# Design review: a nanobody against a Bacteroidales YaeF/YiiX amidase

Target, a permuted papain-like amidase of the C92 family: MGFTSRVVLAADRDGAYSHVGILKRIDGKWCVIHAVPGEPDYQGDKDRVKVDAVETFFSRTRAANGAVMRVKKAPEQARRAAERALALARAGVLFDHDYDLTDTAQMYCTELIEFVYKKGGIDLSEGRLSKINIPLFNGDYLLPCDIAQSGKLCLIYKF

Starting nanobody: QVQLQESGGGLVQAGGSLRLSCAASGTISPSFVMGWYRQAPGKERELVAGITSDGITDYADSVKSRFTISRDNAKNTVYLQMNSLKPEDTAVYYCAAIHRRYLNYGYWGQGTQVTVSS

The site consisted mostly of loops. Target Pro135, Leu136 and Phe137 formed a hydrophobic patch, met by binder Val33, Thr52, Asp58, Ile98 and Leu103. The binder's CDR3 loop also reached target His97, Tyr99 and Tyr141, and set its Tyr102 among target His19, Pro37, Phe95 and Tyr108.

Numbering runs sequentially along each chain and follows no antibody scheme. All structures and binding changes were computed, not measured.

## Round 1: p.Arg100Ile

Variant p.Arg100Ile behaved as a far poorer predicted binder than the starting design, the first incumbent. Arg100 in CDR3 had made a backbone hydrogen bond to target Tyr141, and the variant could not be placed reliably. A backbone bond need not depend on the side chain, so this contact hardly explained the loss.

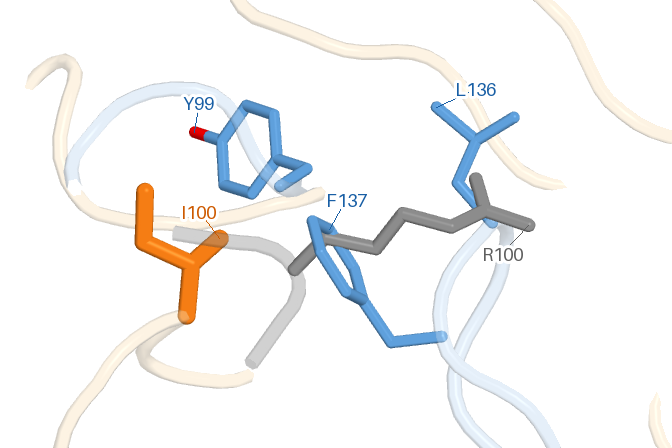
p.Arg100Ile, with the old side chain gray, the new one orange, and target Tyr99, Leu136 and Phe137 blue. Here and below, any dashes link polar atoms that lie close in one sampled model; the discussion ignores those that don't recur across predictions.

## Round 2: p.Ser31Tyr

With p.Ser31Tyr introduced, the predicted verdict for binding was improvement, and the variant became the incumbent. Ser31 in CDR1 had only grazed target His97 and Asp98, whereas tyrosine packed against His97. The larger ring probably spanned a gap that serine could not.

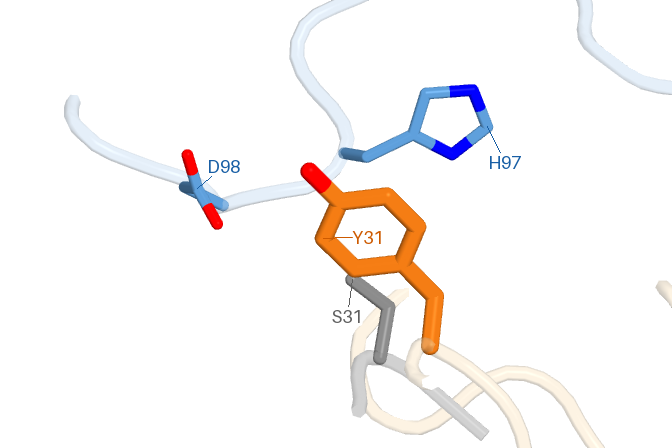
p.Ser31Tyr beside target His97 and Asp98.

## Round 3: p.Leu103Ile

The modelled outcome of p.Leu103Ile was a strongly destabilized complex. Isoleucine kept this CDR3 position's contact with target Phe137 and added Ile132, while binder Tyr102 gained packing against target His19. These gains left the result unexplained, though branching nearer the backbone may have suited the loop poorly.

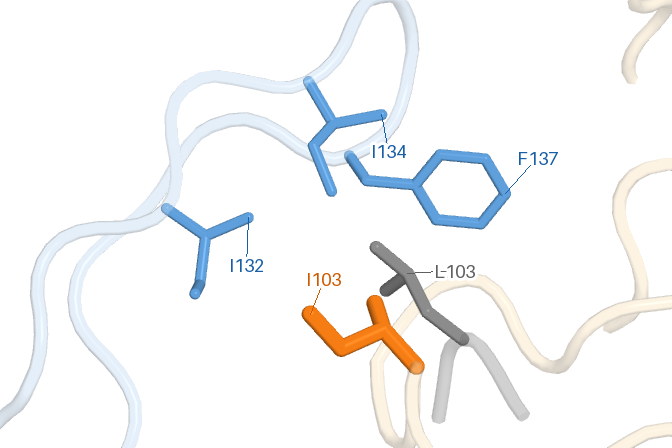
p.Leu103Ile with target Ile132, Ile134 and Phe137.

## Round 4: p.Asp58Glu

Variant p.Asp58Glu was predicted to bind about as well as the incumbent, which stayed. Both acids lay against target Pro135 and Leu136 from CDR2. An extra methylene with the same charge apparently offered this nonpolar surface little.

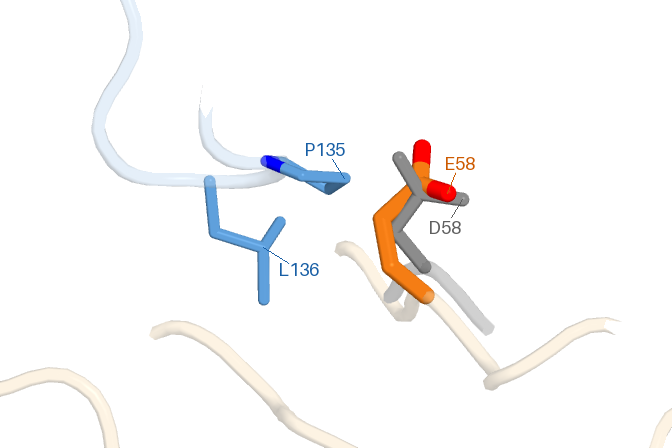
p.Asp58Glu beside target Pro135 and Leu136.

## Round 5: p.Tyr102Thr

Introducing p.Tyr102Thr severely impaired predicted binding. The binder's tyrosine had hydrogen-bonded to target His19 and nestled against Pro37, Phe95 and Tyr108. Threonine gave no dependable pose, and was probably too short to replace either the ring or its distant hydroxyl.

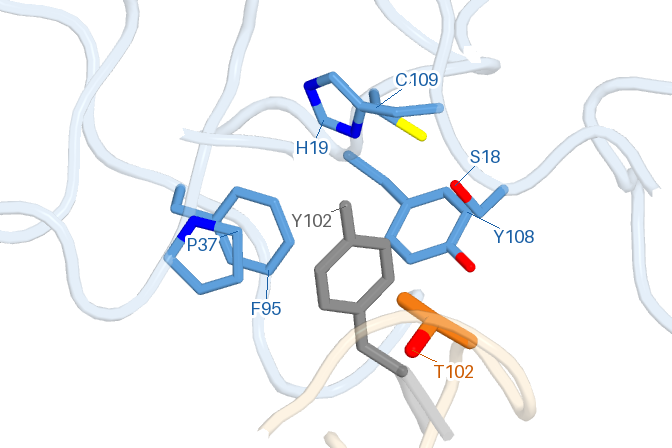
p.Tyr102Thr among target His19, Pro37, Phe95 and Tyr108.

## Round 6: p.Tyr31His

Mutation p.Tyr31His left the modelled complex about as stable, and Tyr31 was retained. Histidine rested against target His97 as tyrosine had, suggesting that either flat ring could supply the contact.

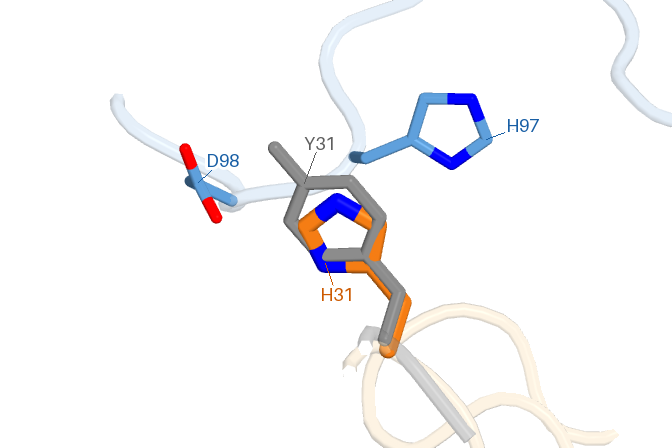
p.Tyr31His near target His97 and Asp98.

## Round 7: p.Gly50Leu + p.Tyr102Met

Variant p.Gly50Leu + p.Tyr102Met behaved as a badly compromised binder in the prediction. In CDR2, leucine packed against target Leu136 and Phe137, where glycine had merely brushed Leu136. Methionine kept tyrosine's neighbours and added target Cys109, but lost the His19 hydrogen bond. The binder shifted, losing contacts including the bond from its Asn104 to target Ser18, and bringing its Arg45 near the like-charged target Arg13. Neither mutation could be blamed alone.

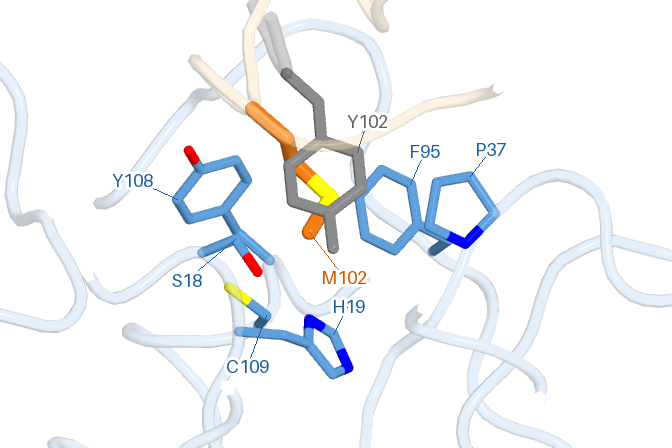
p.Tyr102Met among target His19, Pro37, Phe95, Tyr108 and Cys109.

## Round 8: p.Tyr31Val + p.Tyr105Ala

With p.Tyr31Val + p.Tyr105Ala, the computed verdict was severe impairment. Valine lost hold of target His97, and in CDR3 alanine gave up target Pro37 and Gly38 for a faint touch on Leu143. The pose moved, breaking the hydrogen bonds of binder His99 and Arg100, although its Ile98 and Arg101 found new contacts. Removing both rings plausibly took away support, in shares that could not be separated.

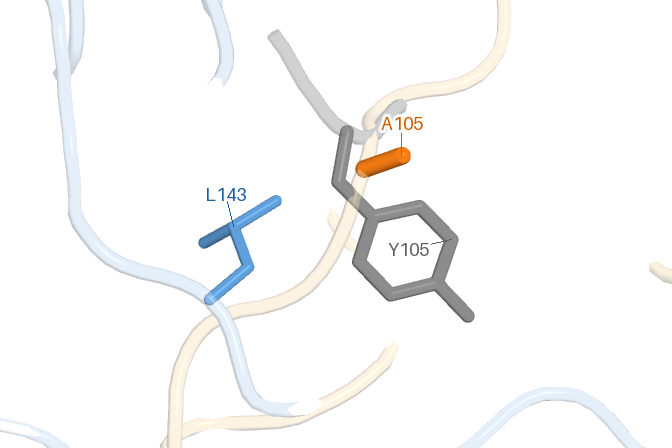
p.Tyr105Ala near target Leu143, with the old binder laid onto the new pose.

## Round 9: p.Arg100Leu

Mutation p.Arg100Leu greatly destabilized the predicted complex. The backbone bond to target Tyr141 gave way to an uncertain placement, as with isoleucine. Arginine's charge or flexibility may have mattered in ways the contacts did not show.

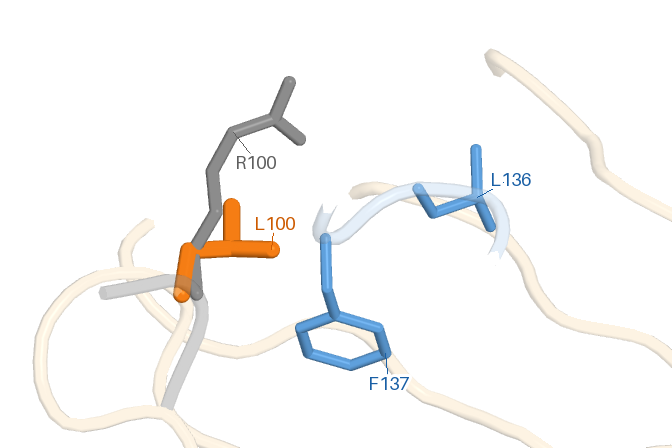
p.Arg100Leu laid onto the earlier pose, with target Leu136 and Phe137.

## Round 10: p.Arg101Gln

Variant p.Arg101Gln was a much weaker predicted binder. Arg101 in CDR3 had packed against target Tyr99 and Tyr141, hydrogen-bonded to Tyr141 and made a backbone bond to Tyr108. Glutamine yielded no credible pose, so hydrogen-bonding ability alone seemed insufficient among these aromatic rings.

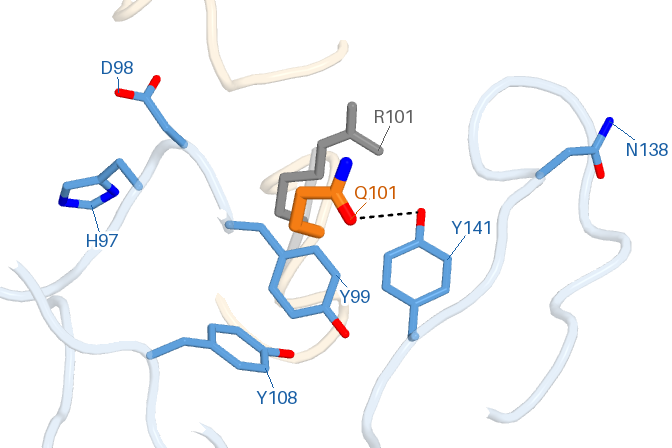
p.Arg101Gln with target Tyr99, Tyr108 and Tyr141.

## Round 11: p.Ile98Gln + p.Arg100Glu

When p.Ile98Gln + p.Arg100Glu was introduced, predicted binding fell sharply. These CDR3 residues had contacted target Phe137 and Tyr141 respectively, and no settled pose remained. Making a hydrophobic contact polar, reversing a charge, or both could have been responsible.

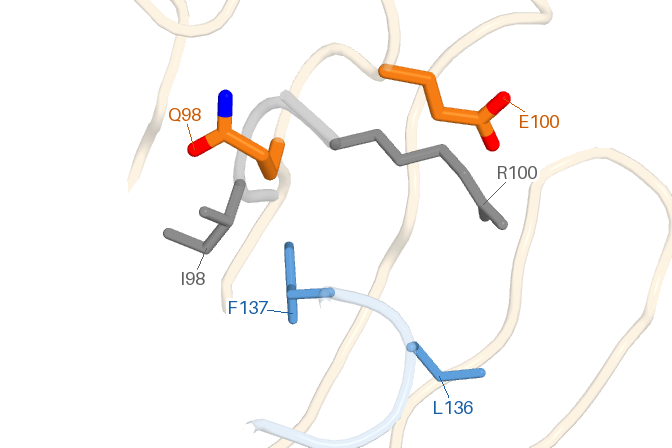
p.Ile98Gln + p.Arg100Glu laid onto the earlier pose, with target Leu136 and Phe137.

## Round 12: p.Arg101His

The outcome of p.Arg101His was a more stable modelled complex, and it joined Tyr31 in the incumbent. Histidine preserved arginine's contacts with target Tyr99, Tyr108 and Tyr141 and added packing against Asp98. Binder Tyr102 gained packing against target His19, while binder Arg100 lost its backbone bond. Histidine, like arginine, offers a broad planar group that can stack and hydrogen-bond, and its compact ring may have fitted better among the tyrosines.

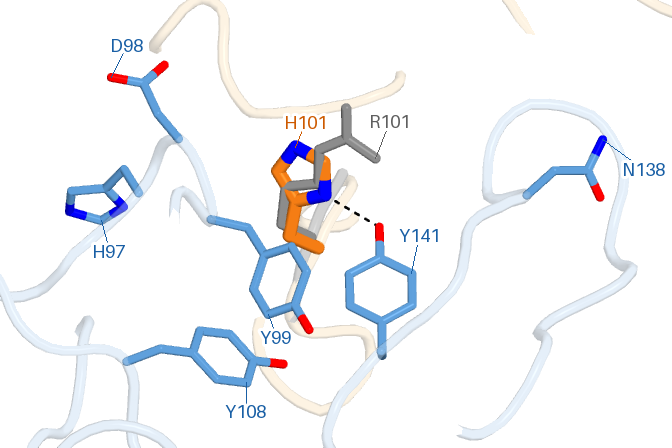
p.Arg101His with target Asp98, Tyr99, Tyr108 and Tyr141.

## Round 13: p.Asn104Asp

Variant p.Asn104Asp was predicted to bind far worse than the new incumbent. Asn104 in CDR3 had hydrogen-bonded to the backbone of target Ser18. Aspartate scarcely reached that residue, and binder Tyr102 lost its packing against target His19. The site probably needed asparagine's donor group, which a carboxylate lacks.

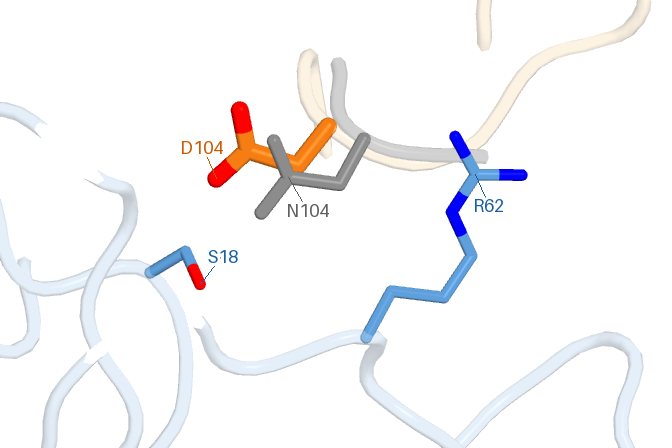
p.Asn104Asp near target Ser18 and Arg62.

## Round 14: p.Gly50Ala

With p.Gly50Ala, the computed verdict was a large impairment. Binder Gly50 had only skimmed target Leu136, yet adding a methyl group left no trustworthy pose. Glycine may have left room for the target loop or for neighbouring binder side chains.

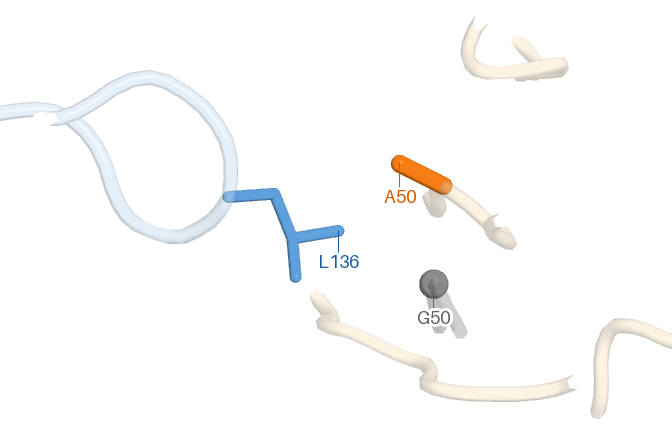
p.Gly50Ala beside target Leu136.

## Round 15: p.Ile56Glu + p.Arg100Trp

Together, p.Ile56Glu + p.Arg100Trp strongly destabilized the modelled complex. Ile56 in CDR2 had lightly touched target Leu136, as binder Arg100 had Phe137 and Tyr141, and the variant's placement was unresolved. Such slight contacts explained little, though charge beside the hydrophobic patch or bulk in CDR3 could have hurt.

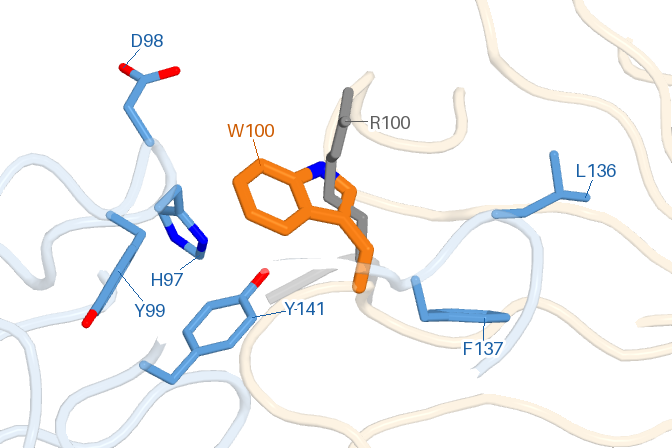
p.Arg100Trp laid onto the earlier pose, with target Tyr99, Phe137 and Tyr141.

## Round 16: p.Leu103Gln

Variant p.Leu103Gln behaved as a severely compromised binder in the prediction. Leucine had rested on target Phe137, whereas glutamine produced no reliable pose. Taken with the isoleucine result, this suggested that both hydrophobicity and shape mattered.

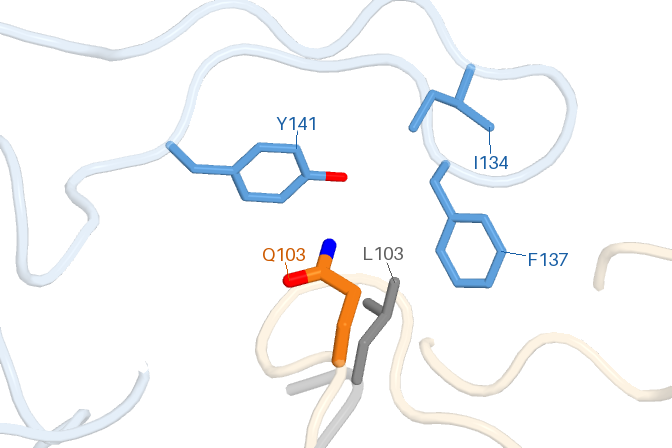
p.Leu103Gln with target Ile134, Phe137 and Tyr141.

## Round 17: p.Ile56Val + p.Asp58Tyr

Introducing p.Ile56Val + p.Asp58Tyr improved predicted binding, and both mutations entered the incumbent. Valine, like isoleucine, only grazed target Leu136. Tyrosine kept aspartate's contacts with target Pro135 and Leu136, and binder Thr52 regained packing against Leu136. A ring plausibly suited this nonpolar surface better than an acid, but neither mutation was tested alone.

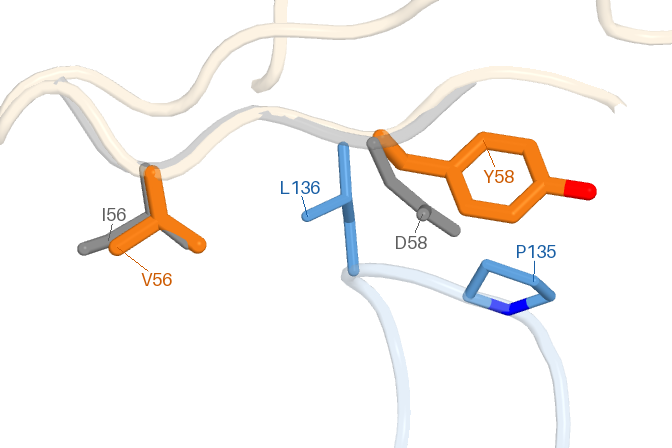
p.Ile56Val + p.Asp58Tyr beside target Pro135 and Leu136.

## Round 18: p.Gly50Glu

The predicted outcome of p.Gly50Glu was a far less stable complex. Glycine's light contact with target Leu136 gave way to an undetermined pose. As with alanine, crowding was a likely cause, perhaps compounded by charge beside the hydrophobic patch.

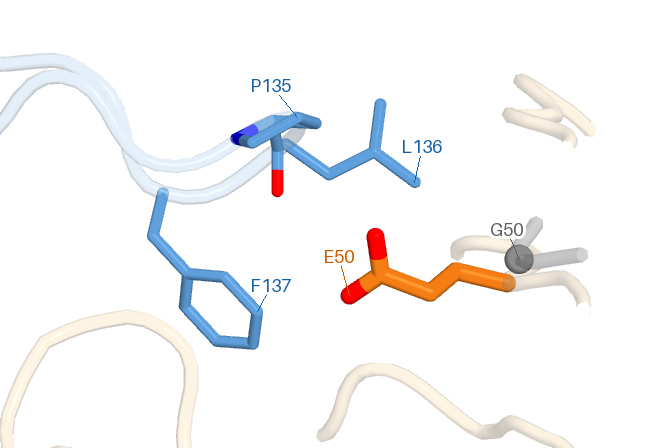
p.Gly50Glu with target Pro135, Leu136 and Phe137.

## The final design: p.Ser31Tyr + p.Ile56Val + p.Asp58Tyr + p.Arg101His

The best design came from round 17: QVQLQESGGGLVQAGGSLRLSCAASGTISPYFVMGWYRQAPGKERELVAGITSDGVTYYADSVKSRFTISRDNAKNTVYLQMNSLKPEDTAVYYCAAIHRHYLNYGYWGQGTQVTVSS

It was predicted to bind far better than the starting nanobody, with a confidently modelled interface.

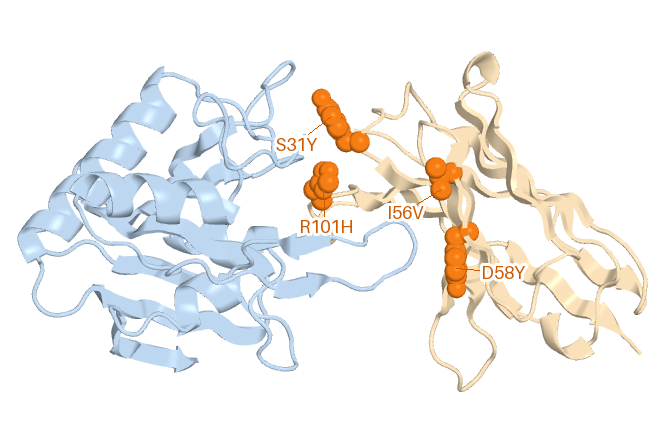
The final complex, with the target pale blue, the binder pale orange and side chains that differ from the start as orange spheres.

## What this target wants from a binder

The predictions favored an interface carried by binder CDR3. It worked best with histidine at 101 against target Tyr99 and Tyr141, tyrosine at 102 to pack and bond to target His19, leucine at 103 on target Phe137, and asparagine at 104 for the backbone of target Ser18. Binder Val33, Thr52, Ile98, His99 and Tyr105 also made contacts, but their individual worth was not isolated.

Outside CDR3, the predictions favored rings: tyrosine or histidine at binder position 31 against target His97, and tyrosine at 58, tested only alongside Val56, against target Pro135 and Leu136.

They argued against giving binder Gly50 a side chain, replacing Tyr102's ring, reshaping Leu103, or placing glutamine at 101 or an acid at 104. They also favored keeping binder Arg100: despite its sparse contacts, every variant that replaced it fared far worse.